Researcher: How does a nanobody hold a site that is greasy in the middle and charged around the rim? The target is a DUF2922 domain-containing protein from Lactobacillaceae. Its I20, I22, I41, F47 and Y55 offer oily and aromatic surface, while K26, K40, K45 and E36 bring charge, and the backbone near A46 can hydrogen-bond. A binder has to cover the grease without stranding polar groups.

Modeller: One caution first: structures and outcomes here are all computed by a structure prediction model, and nobody has measured binding. Residues are numbered straight along each chain, not by an antibody scheme.

Target sequence: MAKKVLKLVFKNAKEKSKMITIADPKEGLSKEVVQESMTKIAATKAFTKDEVVLYDSVDSAKYYTTQADEIFDNEAE
Starting nanobody: QVQLVESGGGLVQAGGTLKLSCAASGSTSSIILMAWYRQAPGKQRELVASIFQNGQTAYADSVKGRFTISKDNAENTLYLRMNSLKPEDTAVYYCKALAIYSYGAVSYWGQGTQVTVSS

A model of the two together, with the target as the first chain:
């Protein structure tokens, strides 16, 4: 079964990558729309941990899919 | 389109507790972030706490350890539990939602609920 998420990657104020994962995302979102949403998140500058702004600048975004294919299930009779 | 309605504000003595609610309706599946902001008289609106769709939270330093943001996805309701209230927490508290659509990202705001903390 495949699971798809949208990963939004920011840089914090110390240039370290920080990621937000969106479950059950809308498919086919354009760069412009995703970048606009990330810019709005980053513009707050108030998301901090230990006085470091977490989502300081926009870095990248990707759809990420994981799939598990069952080989066997011992719970079958 | 998303509508947001805040409730739970009121008058409370310093050291007290309040729980704010924000009921969301409409296109709630498009919301990726909800947050509480506040605006005291003569001051700019400031972020208090946020919760992302995946449950990650963030808090302003001034409320960290005292306030807890949470969301009931089944009820589409955002909460803010405020403990150890101080007179400095007096403000109108606003609910915000950030939604993402195929045509753009849109912010929605509620009308606010007044919180007054007396010494």
């Amino acid at each position: 079964m495949a699971k798809k998420v949208l990963k939004l990657v920011f840089k914090n104020a110390k240039e370290k990558s920080k990621m937000i994962t969106i479950a059950d995302p809308k498919e086919g979102l354009s760069k412009e729309v995703v970048q606009e949403s990330m810019t709005k998140i980053a513009a707050t500058k108030a998301f901090t941990k230990d006085e470091v702004v977490l989502y300081d600048s926009v870095d990248s975004a990707k759809y990420y899919t994981t799939q598990a294919d069952e080989i066997f299930d011992n719970e079958a009779e | 389109q998303v509508q947001l309605v805040e409730s739970g504000g009121g008058l409370v003595q310093a050291g007290g507790t309040l729980k704010l609610s924000c009921a969301a309706s409409g296109s709630t599946s498009s919301i990726i972030l909800m947050a509480w902001y506040r605006q005291a008289p003569g001051k700019q609106r400031e972020l208090v706490a946020s919760i992302f769709q995946n449950g990650q939270t963030a808090y302003a330093d001034s409320v960290k350890g005292r306030f807890t943001i949470s969301k009931d996805n089944a009820e589409n309701t955002l909460y803010l539990r405020m403990n150890s209230l101080k007179p400095e927490d007096t403000a109108v508290y606003y609910c915000k939602a950030l939604a993402i659509y195929s045509y753009g990202a849109v912010s929605y705001w509620g009308q606010g609920t007044q919180v007054t903390v007396s010494s």

In the starting model, F52 in CDR2 covers the target's I20, I41, F47 and Y55. L98 and I100 in CDR3 lie on its helices, and A105 hydrogen-bonds through its own backbone to the target's E36 and K40.

Researcher: Take CDR2 first. What happens with a double replacement, Q to V at position 56 and A to K at position 58?

Modeller: It is strongly disfavored by the calculation, so the template stays as it was. Q56 hydrogen-bonds to the target's Y55, and A58 rests on its F47. In the mutant the model finds no placement it trusts, so the new contacts can't be read. A plausible reason is that V cannot replace the side-chain hydrogen bond of Q, while K brings charge to an aromatic neighbour.

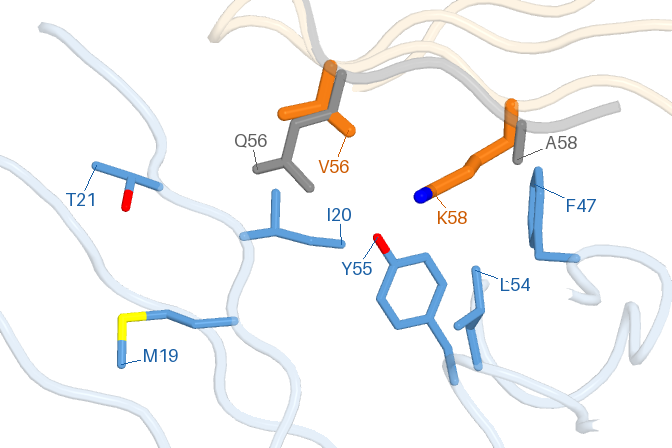
Q56V and A58K near the target's F47 and Y55, with the old side chains in gray, the new ones in orange and the target's residues in blue. Here and below, any dashes link polar atoms that lie close in one sampled model; only those that persist from model to model count as bonds in the text.

Researcher: And Q to V at position 56 together with Q to V at position 53, also in CDR2?

Modeller: This mutant ranks far lower than the template, which is again kept. Q53 touches the target's I22 and A23 and hydrogen-bonds to the backbone of A23; Q56 has its bond to Y55. Once more the predicted placement is too uncertain to read. Two amides that can hydrogen-bond become two side chains that cannot, which probably hurts, though the pair doesn't say which matters more.

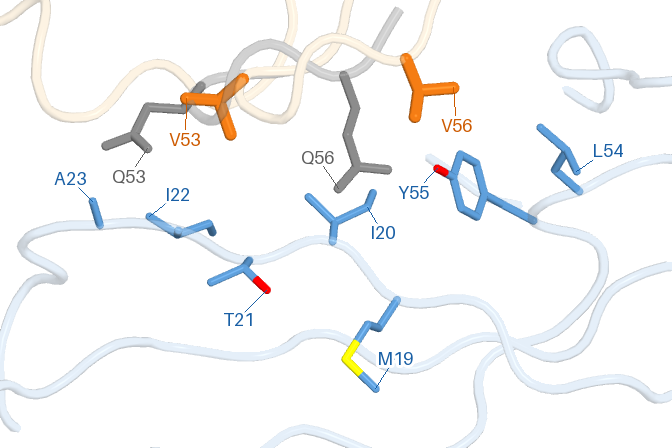
Q53V and Q56V beside the target's I22, A23 and Y55.

Researcher: Now CDR3: G to S at position 104 and S to F at position 107. What does the model make of them?

Modeller: The modelled interface improves, and both replacements enter the template. At 104 little changes, since G and S alike only brush the target's V33 and E36. At 107, S merely grazes K40, whereas F lies firmly against it. The ring probably helps by covering the long aliphatic part of that lysine, although the two edits are not separated. I100 loses its contact with V34 along the way.

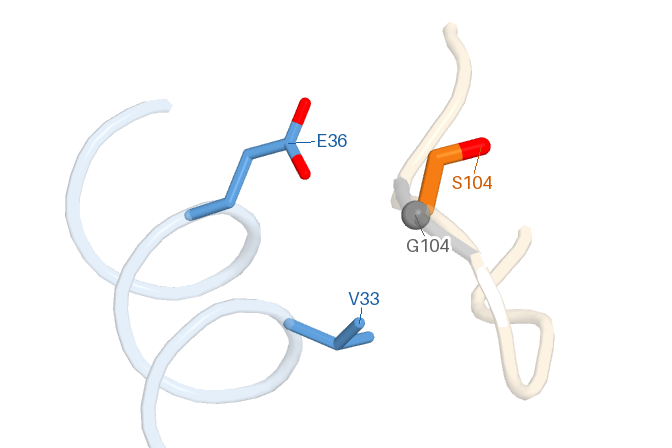
G104S next to the target's V33 and E36.

Researcher: With S104 and F107 in place, what about A to S at position 58 in CDR2 and S to R at position 102 in CDR3?

Modeller: This mutant outperforms the template in silico and replaces it. S58 keeps touching the target's F47 and adds hydrogen bonds to the backbone of A46 and T48. Nearby, S50 gains a hydrogen bond to the backbone of A46, and Q56 now touches F47 and Y55. R102 has only the light contact with L29 and V33 that S had. The likeliest reason is the small hydroxyl at 58 meeting polar backbone, but R102 may contribute.

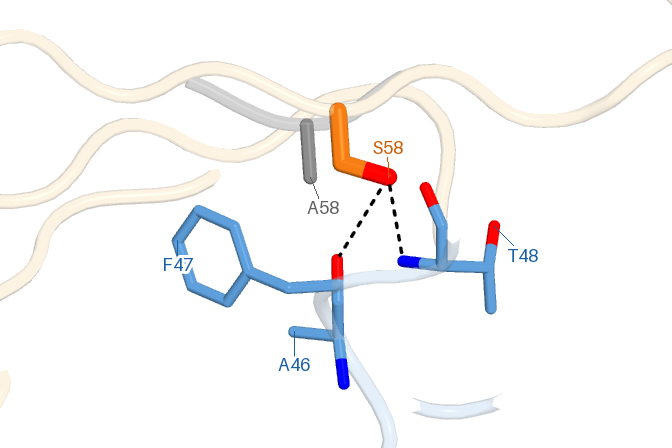
A58S beside the target's A46, F47 and T48.

Researcher: Moving to CDR1, what do S to Y at position 29 and L to F at position 33 do?

Modeller: They leave the ranking about where it was, so neither is carried forward. Y29 has no lasting contact with the target, where S29 had a faint one with K26. F33 reaches T44, A46 and F47, while L33 touches F47 alone. The binder's D61 also no longer sits close to the target's E51, a like charge. The contacts don't show why this brings no gain; extra aromatic area is evidently not enough by itself.

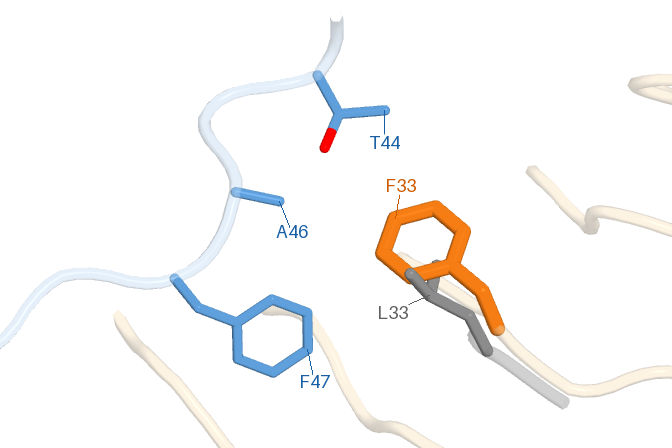
L33F against the target's T44, A46 and F47.

Researcher: Back in CDR2, consider S to N at position 50 with I to Y at position 51.

Modeller: The modelled interface deteriorates badly, and the template stands. S50 hydrogen-bonds to the backbone of the target's A46 and touches A46 and F47; N50 keeps only the F47 contact. Y51 loses even the slight touch on F47 that I51 had. N54 picks up a hydrogen bond to the backbone of T21, but F52 lets go of I41 and Q56 of F47 and Y55. The bulkier side chains may crowd this stretch of CDR2.

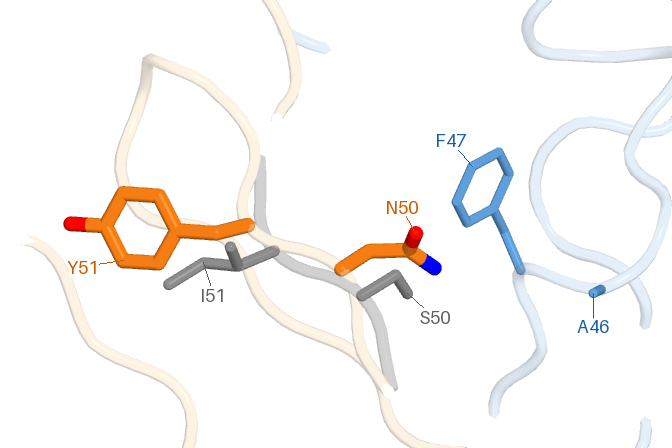
S50N and I51Y near the target's A46 and F47.

Researcher: What about the centre of the loop, F to L at position 52 and Q to E at position 53?

Modeller: The calculation sees no real difference, and the template keeps F52 and Q53. L52 still covers the target's I20, F47 and Y55 but gives up I41. E53 loses the hydrogen bond to the backbone of A23 and only skims I22 and A23. Since L is also oily, it plausibly fills much of the same role as F, though a gain at one position could be hiding a loss at the other.

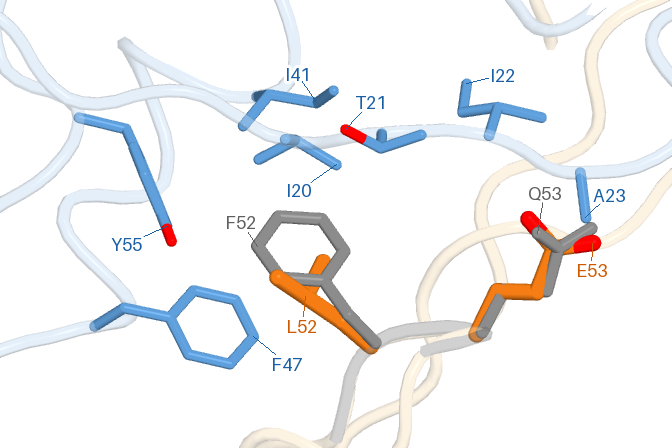
F52L and Q53E among the target's I20, A23, I41, F47 and Y55.

Researcher: Try a milder pair: I to V at position 32 in CDR1 and N to H at position 54 in CDR2.

Modeller: This mutant ranks far lower, and the template is unchanged. Yet V32 still touches the target's I22, as I32 does, and H54 brushes I20 and T21 just as N54 does. The contacts simply don't explain the size of the drop. V is a little smaller than I, and H is bulkier than N, but blaming either would be a guess.

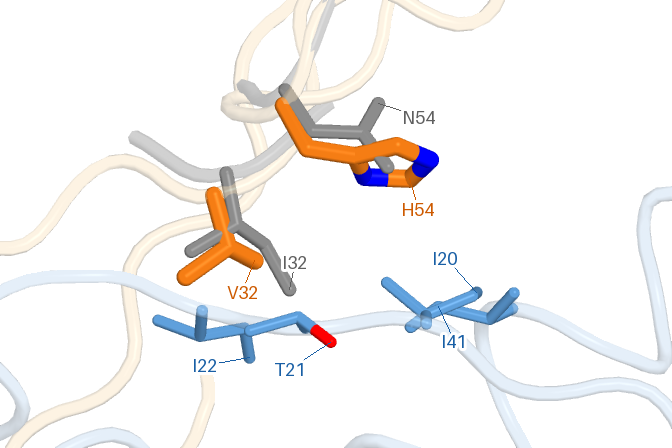
I32V and N54H near the target's I20, T21 and I22.

Researcher: In CDR3, how do Y to S at position 103 and F to W at position 107 fare?

Modeller: They are disfavored by the calculation, and the template keeps Y103 and F107. Position 103 only grazes the target's V33 either way. F107 touches K40 and T44, while W107 keeps K40 alone. Further off, S50 loses its hydrogen bond to the backbone of A46, and L33 and Q56 both lose F47. The larger indole may fit less well than the phenyl ring, but Y103S is not ruled out as a cause.

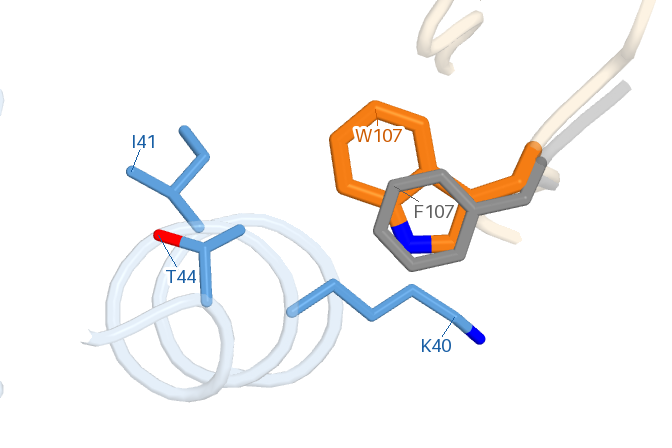
F107W beside the target's K40 and T44.

Researcher: F to L at position 52 comes up again, now with S to G at position 30 in CDR1. What is the result?

Modeller: It is favored by the calculation, and G30 and L52 join the template. S30 had a hydrogen bond to the target's K26; G30 has no lasting contact. L52 again covers I20, F47 and Y55 without I41, but L33 now reaches I41, and the backbone of A105 hydrogen-bonds to E36. So the oily patch stays covered, by two leucines instead of one phenylalanine. Which edit earns the gain is open, as L52 paired with E53 brought none.

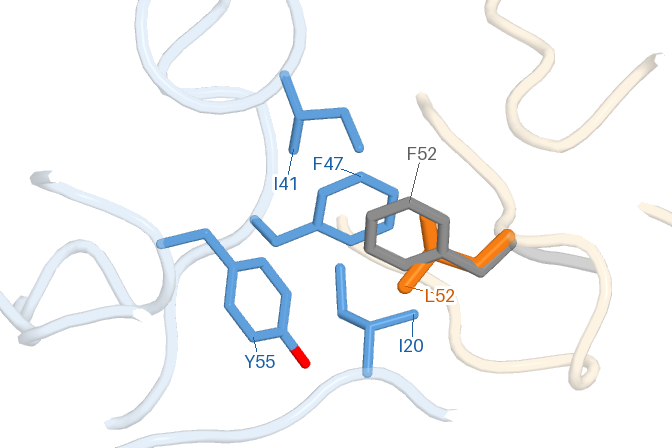
F52L over the target's I20, I41, F47 and Y55.

Researcher: Starting from that template, what do L to P at position 52 and S to G at position 104 give?

Modeller: The modelled interaction gets much weaker, and the template holds. L52 had its oily contacts with the target's I20, F47 and Y55, and S104 a light touch on V33 and E36. The mutant has no placement reliable enough to describe. P restricts the backbone, so it may disturb the shape of CDR2; G104 adds flexibility, and its share is unknown.

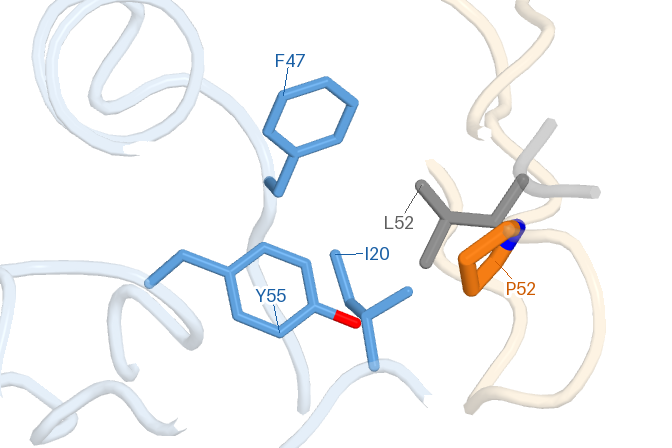
L52P near the target's I20, F47 and Y55.

Researcher: How about more grease at two places, S to F at position 50 in CDR2 and R to I at position 102 in CDR3?

Modeller: The mutant underperforms the template by a wide margin in silico, so S50 and R102 remain. F50 gains contact with the target's T44, A46 and F47, but the hydrogen bond from S50 to the backbone of A46 is gone. I102 makes only light contacts, as R102 does. Elsewhere L33 loses I41 and L52 loses Y55. Added oily contact apparently doesn't repay the lost polar one and the displaced neighbours.

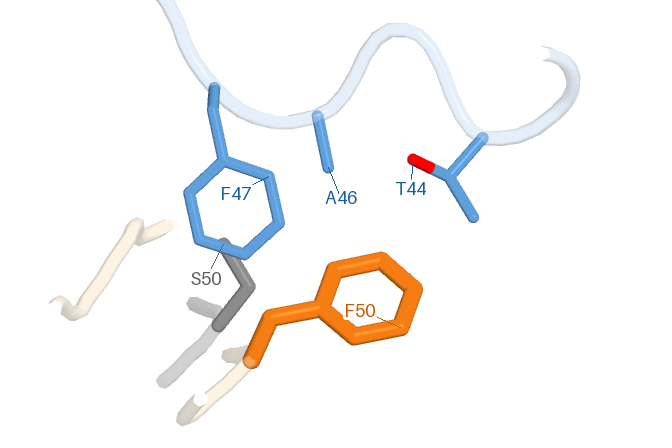
S50F against the target's T44, A46 and F47.

Researcher: And S to I at position 58 with R to L at position 102?

Modeller: This pair is heavily disfavored, and the template is retained. I58 touches the target's F47 and L54 but cannot make the hydrogen bonds that S58 has to the backbone of A46 and T48. S50 loses its bond to A46 as well, L33 lets go of I41, and L52 of F47. L102 does settle on K26, where R102 only grazed it. Leaving polar backbone without a partner is a plausible cost, though L102 shares the blame.

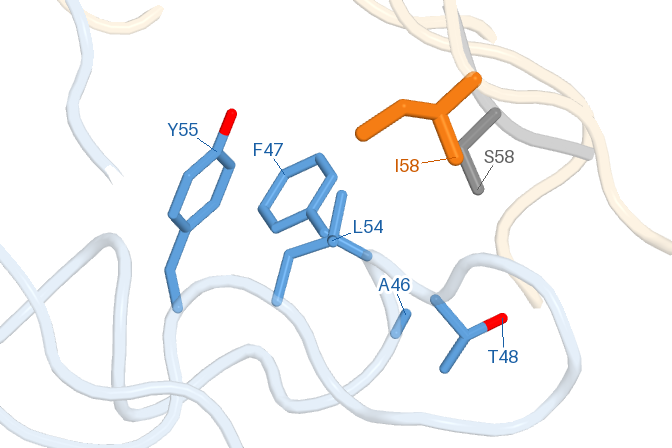
S58I beside the target's A46, F47, T48 and L54.

Researcher: Two conservative CDR3 replacements next: L to I at position 98 and Y to F at position 103.

Modeller: The ranking falls steeply, and neither is adopted. I98 touches the target's K40 and I41 just as L98 does, and position 103 still only brushes V33. I32 even gains I41, while F107 loses T44. Those shifts look too small to account for the result. The branched shape of I may suit the spot less well, but that is tentative.

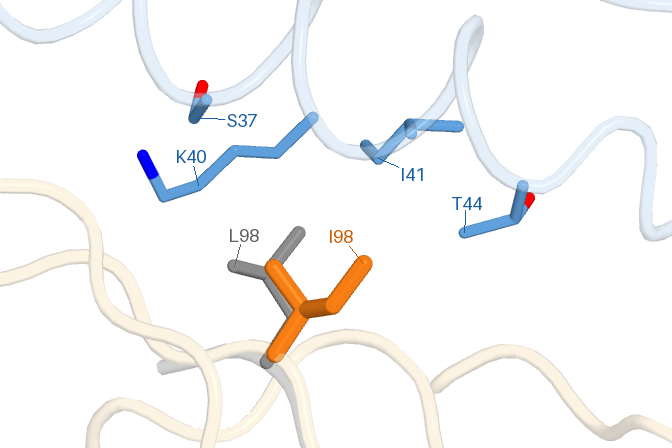
L98I near the target's K40 and I41.

Researcher: In CDR2, what of L to T at position 52 and Q to N at position 56?

Modeller: The modelled interface deteriorates sharply, and the template keeps L52 and Q56. T52 retains the target's I20 but loses F47 and Y55. N56 has no lasting contact, whereas Q56 both touches Y55 and hydrogen-bonds to it. S50 also loses its bond to the backbone of A46, and S58 its contact with F47. T is smaller and more polar than L, and N is shorter than Q, so both probably fall short here.

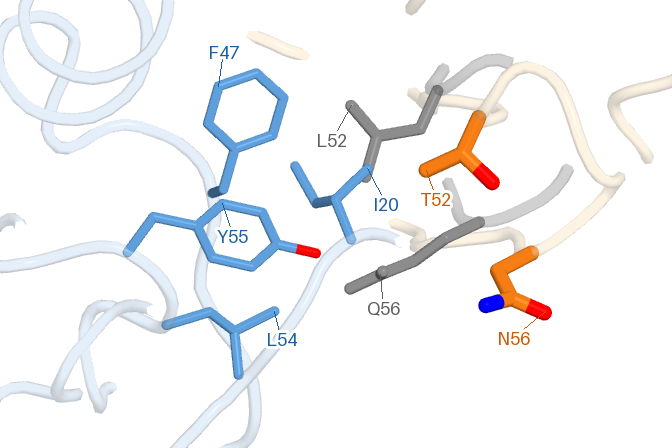
L52T and Q56N near the target's I20, F47 and Y55.

Researcher: Does a hydroxyl on the ring change matters, with F to Y at position 107 in CDR3 and I to Y at position 51 in CDR2?

Modeller: The mutant ranks lower, and the template is kept. Y107 stays on the target's K40 and gains a hydrogen bond to its backbone, but loses T44. Y51 has no lasting contact, where I51 lightly touched F47. S50 loses its hydrogen bond to A46, L33 loses I41 and L52 loses Y55. The new bond evidently doesn't make up for these losses, and the bulk of Y51 may be part of the trouble.

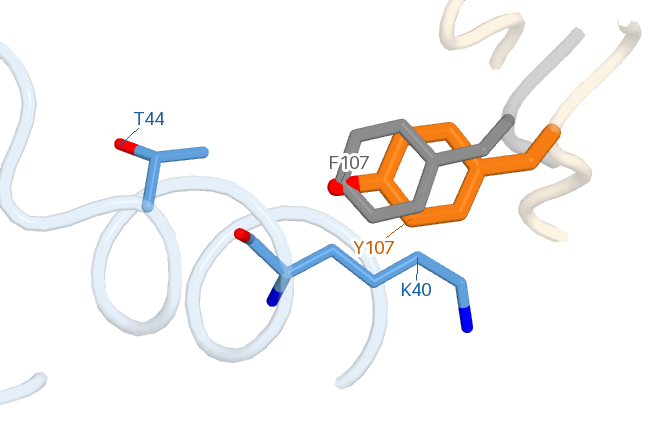
F107Y beside the target's K40 and T44.

Researcher: What if S becomes D at position 50 and S becomes V at position 58?

Modeller: The calculation disfavors this strongly, leaving the template as it is. Both serines hydrogen-bond to the backbone of the target's A46, and S58 also to that of T48. No trustworthy placement emerges for the mutant. V58 has no hydroxyl to offer, and D50 would put a negative charge beside the oily F47, so each could plausibly do harm.

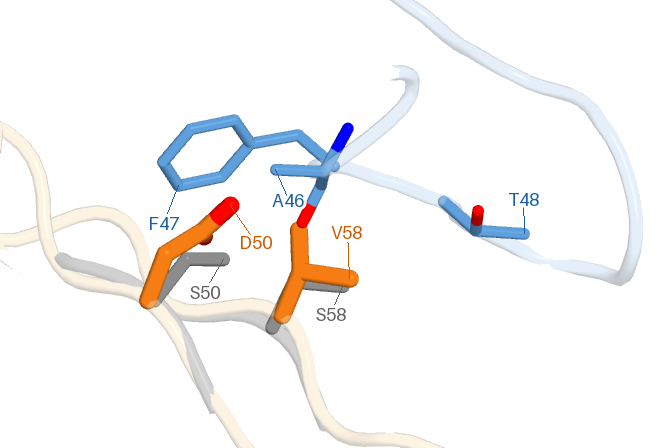
S50D and S58V laid onto the earlier design's pose, near the target's A46, F47 and T48.

Researcher: Then S to M at position 29 in CDR1, with I to V at position 51 in CDR2?

Modeller: The ranking hardly moves, and neither replacement is taken up. S29 hydrogen-bonds to the target's K26 in this template, and M29 loses that contact. V51 brushes F47 much as I51 does. The simplest reading is that the K26 bond at this edge counts for little, and that V is close enough to I in size and character.

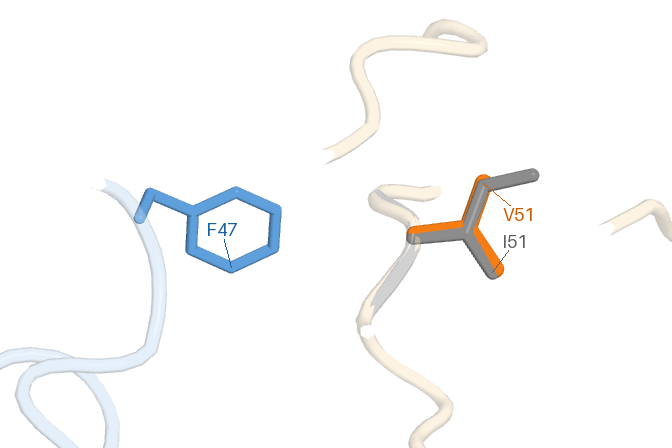
I51V near the target's F47.

Researcher: And positive charge in CDR2: S to K at position 50 and L to R at position 52?

Modeller: This mutant falls far below the template, which keeps S50 and L52. Those residues supply the hydrogen bond to the backbone of the target's A46 and the oily cover over I20, F47 and Y55. The model again offers no placement to rely on. Two long, charged side chains are probably a poor match for an oily patch with K45 close by.

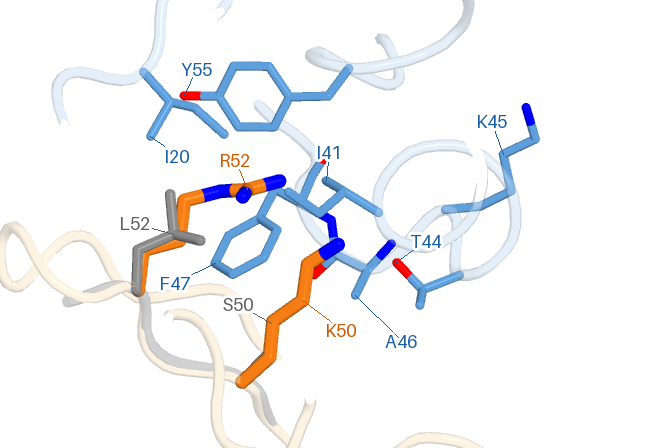
S50K and L52R laid onto the earlier design's pose, near the target's I20, K45, A46, F47 and Y55.

Researcher: Where does that leave the design?

Modeller: The best design is the template carrying G30, L52, S58, R102, S104 and F107. It ranks far higher than the starting nanobody, and its modelled interface is a confident one.

Final design: QVQLVESGGGLVQAGGTLKLSCAASGSTSGIILMAWYRQAPGKQRELVASILQNGQTSYADSVKGRFTISKDNAENTLYLRMNSLKPEDTAVYYCKALAIYRYSAVFYWGQGTQVTVSS

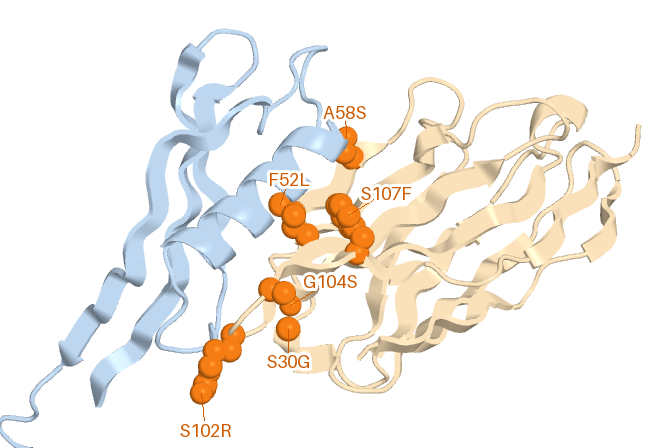
The whole complex, with the target in pale blue, the nanobody in pale orange and the side chains that differ from the start as orange spheres.

Researcher: So what does this target want from a binder?

Modeller: The predictions favor an oily core with small polar groups beside it. At 52, L over the target's I20, F47 and Y55 is the best choice seen and F is workable, while P, T and R all appear in mutants that rank far lower. L33 supports that core, and F there is tolerated. At 32 and 98, keep I and L: even close relatives coincide with large drops, for reasons the contacts don't reveal.

At 50 and 58 the predictions favor S, small and able to hydrogen-bond to the backbone around the target's A46. N, D, K and F at 50, and K, I and V at 58, all come with steep falls, though always alongside a second replacement. Q56 looks valuable for Y55, since V and N both accompany large losses. Q53 is less certain: V fares badly beside V56, but E beside L52 is neutral.

At 107, F on K40 and T44 outranks S, W and Y in the mutants tried. At 51, keep a modest oily side chain: V is tolerated, but Y appears only in lower-ranked mutants. The hydrogen bonds to K26 from CDR1 seem dispensable, and R102 is unproven, because its contacts are light and its rivals never appear alone.

What to avoid, then, is charge or bulk pushed in around F47, and grease placed where the backbone of A46 and T48 needs a polar partner. Single replacements would be the way to settle which member of each pair matters.